User: The target is the ribonuclease VapC from Candidatus Amesbacteria, possibly just one domain of it.

Target sequence: MIILDTSAVVDLAGNKPWAIKAVANQSFFVSVVTLAEVHIGTKLSKNKTEKVALLLEKLFENKLAEVLNIDAKIAYRFATLQSELLNKGLPLAPLDGFIAATALEYKAALVTSDSDFKRVKQLKLITP

Starting nanobody: EVQLVESGGGLVQAGGSLRLSCVASGITLSELENAWYRQPPGNERDWVATIFLDTGVYADSVKGRFTVSRDNAKNTLYLQMNSLEPEDTATYYCWDAVKKIWGQGTLVTVSS

This is the structural model for those sequences.
Amino acid sequence: MIILDTSAVVDLAGNKPWAIKAVANQSFFVSVVTLAEVHIGTKLSKNKTEKVALLLEKLFENKLAEVLNIDAKIAYRFATLQSELLNKGLPLAPLDGFIAATALEYKAALVTSDSDFKRVKQLKLITP
Amino acid sequence: EVQLVESGGGLVQAGGSLRLSCVASGITLSELENAWYRQPPGNERDWVATIFLDTGVYADSVKGRFTVSRDNAKNTLYLQMNSLEPEDTATYYCWDAVKKIWGQGTLVTVSS
């Protein structure tokens, strides 16, 4: 099971070979957080995010990707994760923290180009 | 009827080249994801190459020798196979990830 963060979905829409190889021959998931971040960009008329949103819509329609929601189990996992990181002076941005917590709860690998996720030692990462 | 039909297989000597075609009928090939797989005699079906949007990715065993491409106007997926080795002997199948359908296969035999 793999989850793409926002950086990976942007790279996938940009035809980056590393992102394409990560999703080839399998379906993948995105957090509802990534969905929100992409659509914030489209509401602000940012050109690159419109292309990403269109790709995600095609992938969802064709059942090549699915959205994962945030529930109470993920909220508790986020609280545990972020409190540990705060104690070390190395917190994630809260939205990234929820993406990491989602991946931990589902025991999924996180596909990302954002090195900040390396702060989460339990998290399995797929990177460029 | 919805079908994928592979062609271009045959007997070729090691070091040779072949171009496989997969023509879709009754559907349009997805611009999202199509793939080539192969089944060596007596073995399971193995992944060979995938085209996602307009970019190809390859199994390590064929990287640098094989190229996947798609011609949307001809509704056709291609596999260019160069520097063929006897280990490339297999039945080759195309796959459409959106429709989740397989082709019938085309046999490639590479002799020493």

Where does the nanobody sit?

Expert: On a mostly helical site, where the target's hydrophobic Leu12, Ile20, Val23, Leu55 and Leu59 lie alongside polar Lys21, Asn25, Lys58 and Asn62. All structures and binding outcomes here are computed, not measured. Numbering runs sequentially along each chain rather than following an antibody scheme.

User: The binder's Thr55, in the CDR2 loop, rests against target Ile20. What does T55N do?

Expert: It is predicted to be harmful, and the variant has no reliable placement on the target. Asparagine lacks threonine's methyl group, which may be what suits Ile20.

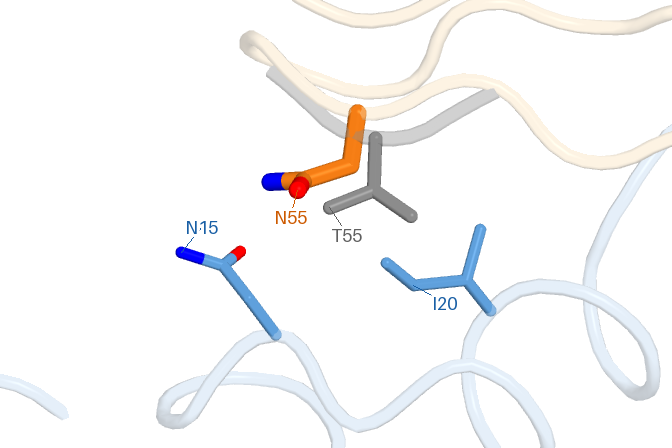
T55N near target Asn15 and Ile20, with the old side chain gray, the new one orange and target residues blue. Dashes in these pictures mark polar contacts in a single prediction; the description keeps to bonds found in a majority of the models.

User: Phe52 in CDR2 touches target Leu12, Ile20, Val23 and Leu59. How does F52S fare?

Expert: This variant is a poorer predicted binder, with no dependable pose. Serine is probably too small and polar to cover that hydrophobic patch.

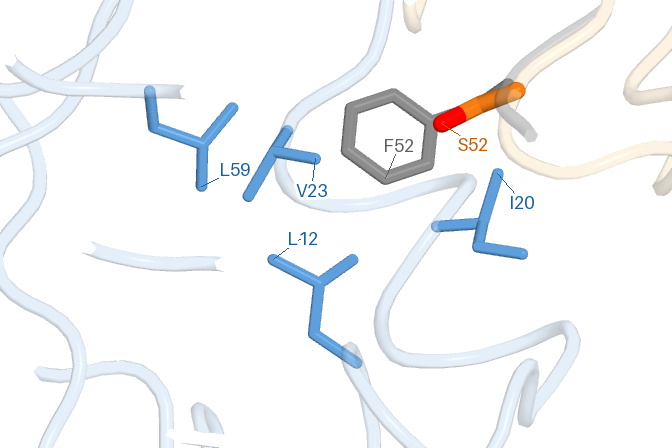
F52S overlaid on the earlier pose, with target Leu12, Ile20, Val23 and Leu59.

User: What about V98Y in CDR3, where valine meets target Asn62?

Expert: The swap is predicted to diminish binding and leaves the docking uncertain. Tyrosine's ring may need more room than this spot offers.

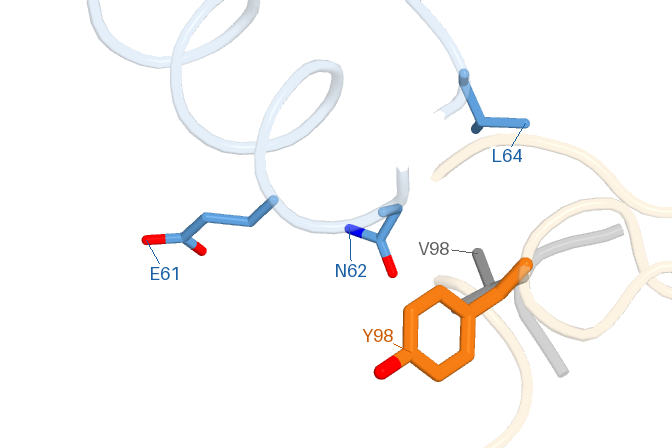
V98Y beside target Glu61, Asn62 and Leu64.

User: Val57 in CDR2 lies against target Ile20 and Lys21. And V57K?

Expert: It is predicted to be harmful. No clear binding mode emerges, but a long, positive side chain plausibly fits badly beside the target's own lysine.

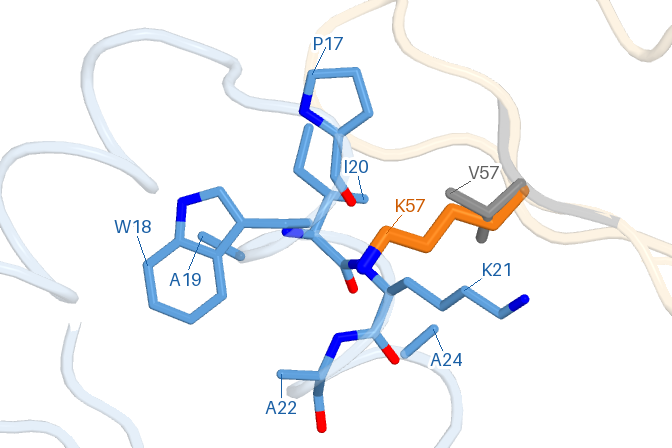
V57K overlaid on the earlier pose, near target Pro17, Ile20 and Lys21.

User: How does V98A, at the binder's contact with target Asn62, turn out?

Expert: It gives a poorer predicted binder whose placement is unresolved. Alanine may be too short to keep valine's contact.

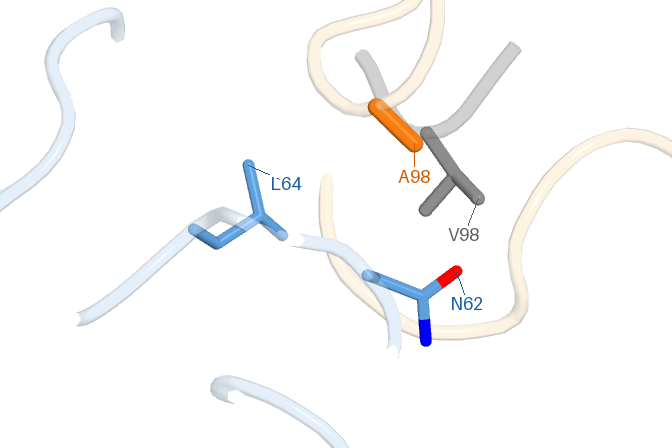
V98A with target Asn62 and Leu64.

User: Leu32 in CDR1 nestles among target Lys58, Leu59, Asn62 and Leu64. What happens with L32A?

Expert: That is predicted to diminish binding, and no trustworthy pose results. Trimming leucine to a methyl group likely gives up packing against the target's leucines.

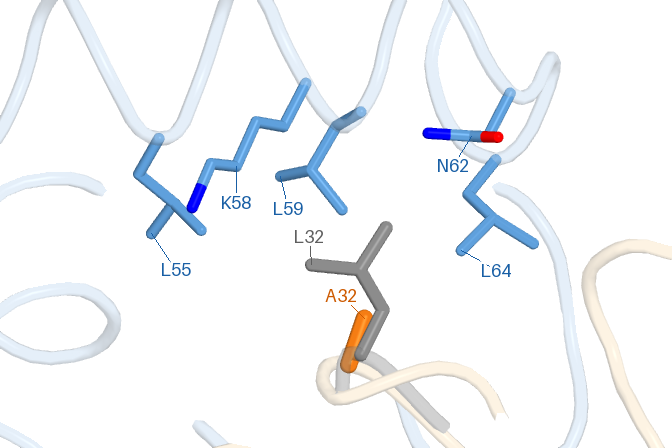
L32A overlaid on the earlier pose, among target Lys58, Leu59, Asn62 and Leu64.

User: And F52E, replacing the binder's ring by target Leu12, Ile20, Val23 and Leu59?

Expert: It is predicted to be harmful, with the complex left ill-defined. Burying a charge among those side chains would be costly, and glutamate, like serine, presumably cannot replace the ring's packing.

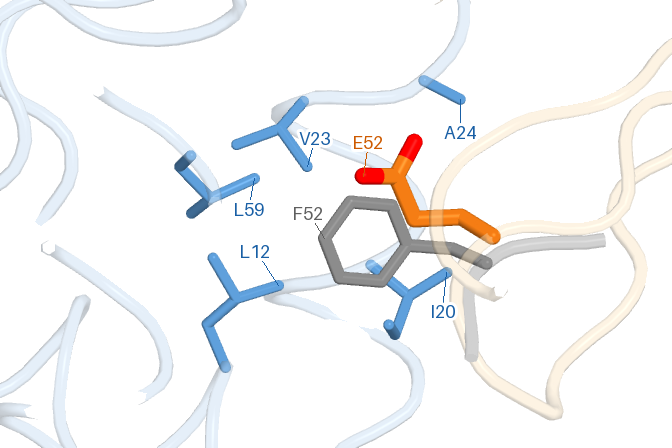
F52E facing target Leu12, Ile20, Val23 and Leu59.

User: V98F puts phenylalanine where the binder's valine touches target Asn62. What is the result?

Expert: A poorer predicted binder, without a convincing pose. Together with tyrosine and alanine, this suggests that the position prefers something of valine's size.

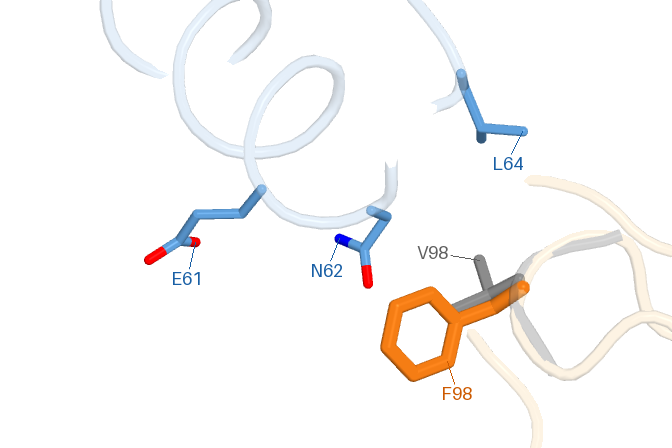
V98F overlaid on the earlier pose, beside target Glu61, Asn62 and Leu64.

User: Thr50 in CDR2 contacts target Ala24 and hydrogen-bonds to Asn25. What does T50L do?

Expert: It is predicted to diminish binding. The new contacts are uncertain, but leucine removes the hydrogen-bonding hydroxyl and adds bulk, and either could matter.

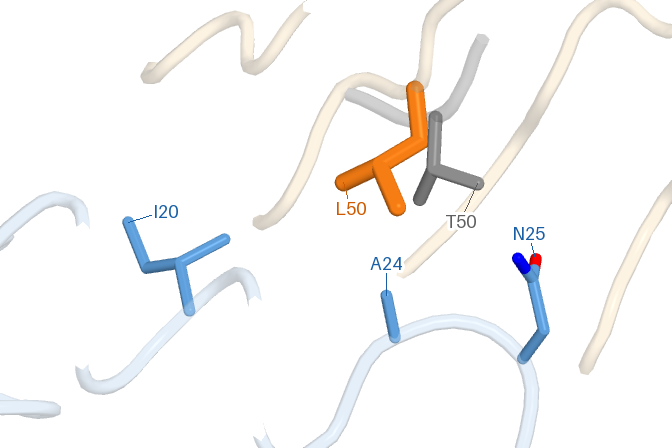
T50L near target Ile20, Ala24 and Asn25.

User: Ala97 in CDR3 only grazes target Leu64. How about A97G?

Expert: The swap is predicted to be harmful, and the nanobody cannot be placed reliably. So faint a contact does not explain this, though glycine might loosen the loop.

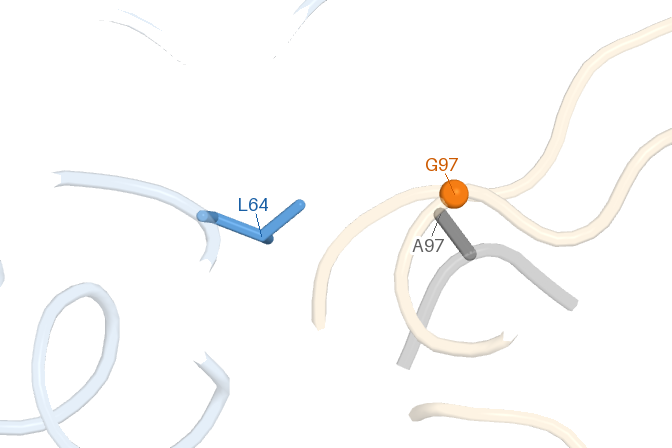
A97G next to target Leu64.

User: Leu53 in CDR2 leans on target Leu55. What follows from L53G?

Expert: It is predicted to be harmless but no improvement, so the starting nanobody remains the best design so far. Glycine makes no consistent target contact, while binder Val57 picks up target Pro17. Leucine's packing here seems dispensable.

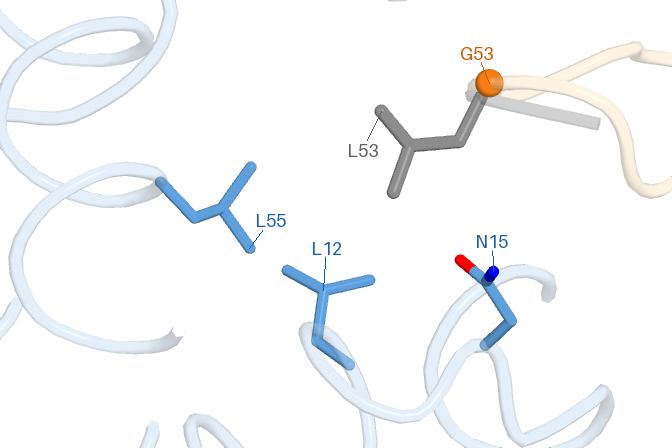
L53G with target Leu12, Asn15 and Leu55.

User: And L32R, where the binder's leucine meets target Lys58, Leu59, Asn62 and Leu64?

Expert: This is a poorer predicted binder, lacking a settled pose. Arginine's length and charge probably suit the target's leucines badly, and Lys58 may repel it.

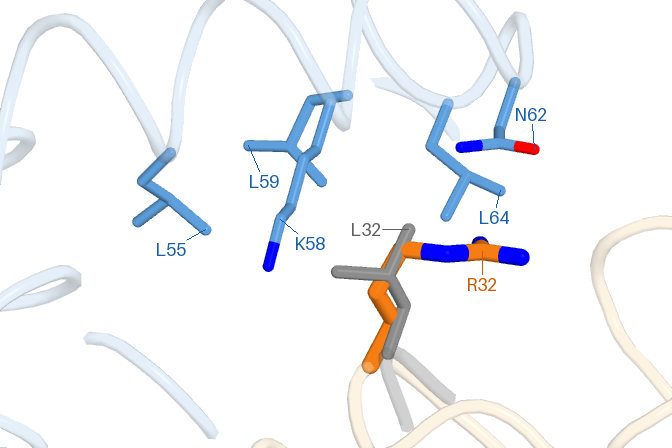
L32R overlaid on the earlier pose, among target Lys58, Leu59, Asn62 and Leu64.

User: What does L53F do at the binder's contact with target Leu55?

Expert: It is predicted to diminish binding, with no credible docking. Since glycine is tolerated, the trouble is more likely the rigid, bulky ring than the loss of leucine.

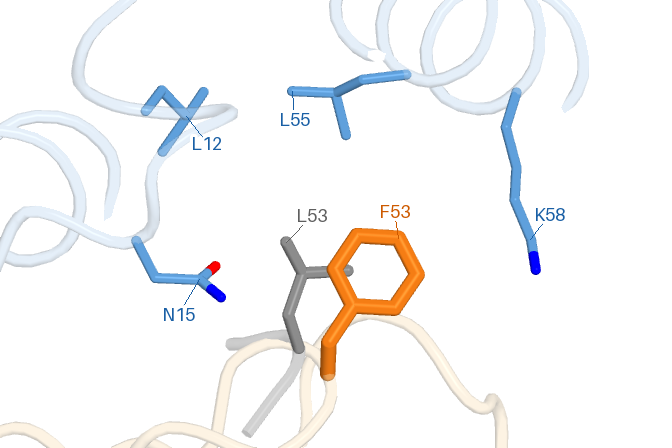
L53F near target Leu12, Asn15, Leu55 and Lys58.

User: How does V57T fare, at the binder valine touching target Ile20 and Lys21?

Expert: It is predicted to be harmful, and the pose is in doubt. Threonine has nearly valine's shape but trades a methyl for a hydroxyl, so nonpolar character appears to count here.

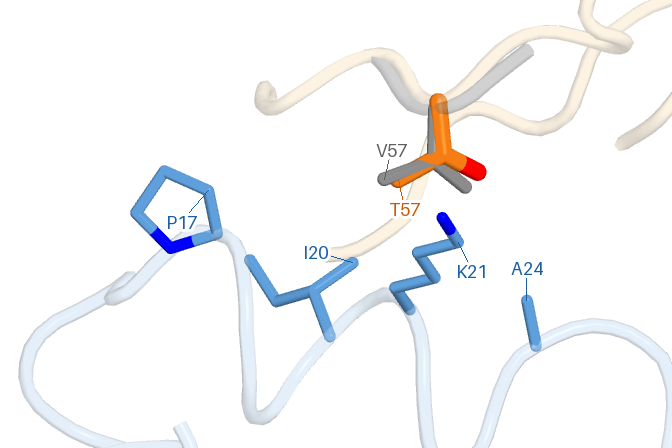
V57T beside target Pro17, Ile20, Lys21 and Ala24.

User: What about L53Q, at the binder leucine lying against target Leu55?

Expert: It is predicted to boost binding greatly, and this variant becomes the best design so far. Gln53 hydrogen-bonds to Asn15 in a target loop. Elsewhere, binder Thr55 gains contact with target Asn15, binder Val57 reaches target Pro17, and the backbone of binder Tyr58 hydrogen-bonds to target Lys21. A flexible amide offers a polar partner that leucine, glycine and phenylalanine side chains cannot, which may help seat the whole loop.

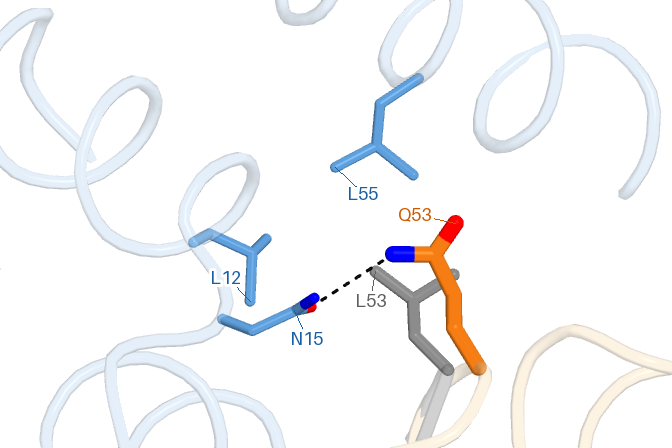
L53Q with target Leu12, Asn15 and Leu55.

User: With L53Q carried forward, binder Val57 touches target Pro17 and Ile20. What does V57L do?

Expert: It makes a far poorer predicted binder. Leucine keeps both contacts and adds target Lys21, and binder Thr55 hydrogen-bonds to target Asn15. However, the binder's framework Trp47 loses its packing against target Lys21 and Asn25, as does binder Thr50 against target Ala24. The larger side chain may wedge its neighbors away.

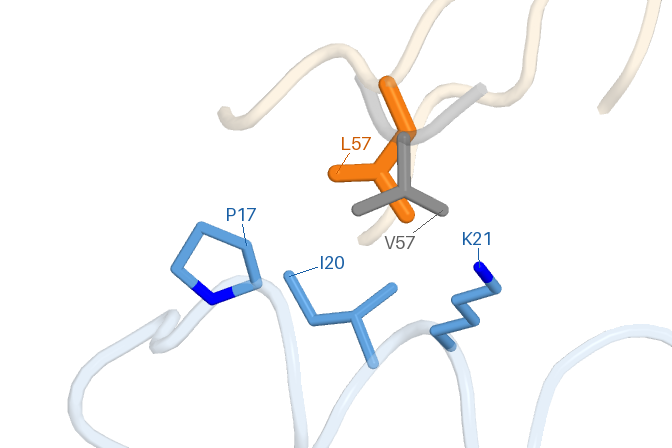
V57L against target Pro17, Ile20 and Lys21.

User: Tyr58 in CDR2 has that backbone hydrogen bond to target Lys21. And Y58E?

Expert: It is predicted to be harmless, with no real gain, and is not kept. Glutamate only brushes Lys21, forming no steady salt bridge. The original contact runs through the backbone, which may be why the side chain matters little.

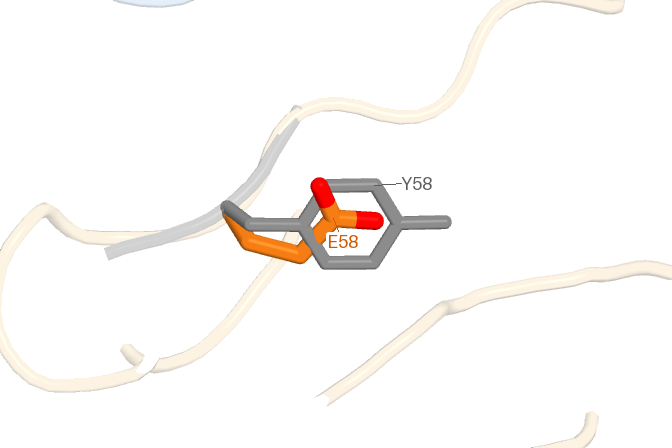
Y58E, with no target residue close enough to be drawn.

User: Binder Leu32 now contacts target Lys58, Asn62 and Leu64. How does L32D turn out?

Expert: It is predicted to be very harmful, leaving no reliable pose despite the opposite charge on nearby Lys58. Alanine, arginine and aspartate all point toward a need for hydrophobic bulk here.

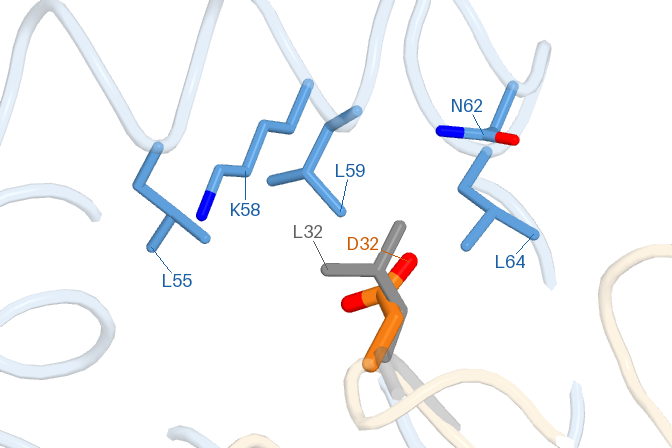
L32D overlaid on the earlier pose, among target Lys58, Leu59, Asn62 and Leu64.

User: Glu33 in CDR1 now lightly touches target Val23, Ala24, Asn25 and Leu64. What about E33M?

Expert: It is predicted to be helpful and joins L53Q in the best design so far. Methionine only skims target Val23, Ala24 and Leu64. Binder Thr50 gains a hydrogen bond to the backbone of target Ala24, while binder Tyr37 loses one to target Asn25 and binder Phe52 loses its packing with target Leu59. These contacts do not clearly explain the gain, though removing a charge beside nonpolar residues may help.

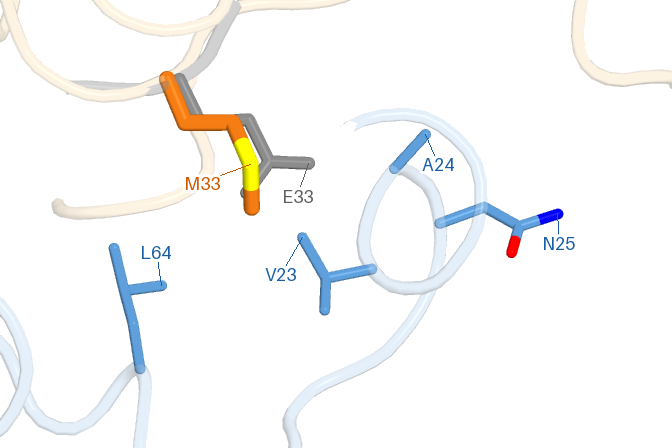
E33M near target Val23, Ala24, Asn25 and Leu64.

User: Which design is best overall?

Expert: The one carrying L53Q and E33M. It is a far better predicted binder than the start, although confidence in its modelled interface is moderate.

Its sequence: EVQLVESGGGLVQAGGSLRLSCVASGITLSELMNAWYRQPPGNERDWVATIFQDTGVYADSVKGRFTVSRDNAKNTLYLQMNSLEPEDTATYYCWDAVKKIWGQGTLVTVSS

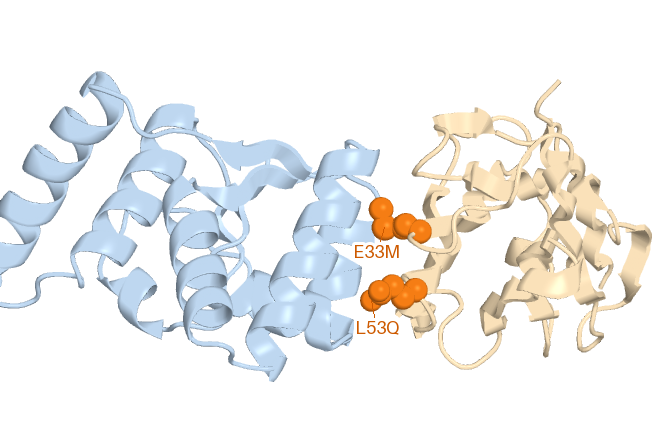
The whole final complex, with the target pale blue, the binder pale orange and the side chains changed by L53Q and E33M as orange spheres.

User: What does this target want from a binder?

Expert: The predictions favor closely fitted hydrophobic side chains. Binder Phe52 covers target Leu12, Ile20 and Leu55, and binder Leu32 meets target Leu59 and Leu64. Compact valines suit binder position 57, against target Pro17 and Ile20, and position 98, against target Asn62.

Around these, they favor well-placed polar groups, notably binder Gln53 for target Asn15, with threonines at binder positions 50 and 55 facing target Ala24 and Ile20. Target Lys21 is held by the binder's Tyr58 backbone, a salt bridge from framework Asp60, and Trp47, which also covers target Ala24 and Asn25. At binder position 33, methionine is preferred to glutamate.

In the binder, the predictions argue against small or charged residues at 32 and 52, more polar or larger ones at 57, shrinking or enlarging 98, leucine at 50, phenylalanine at 53, asparagine at 55 and glycine at 97.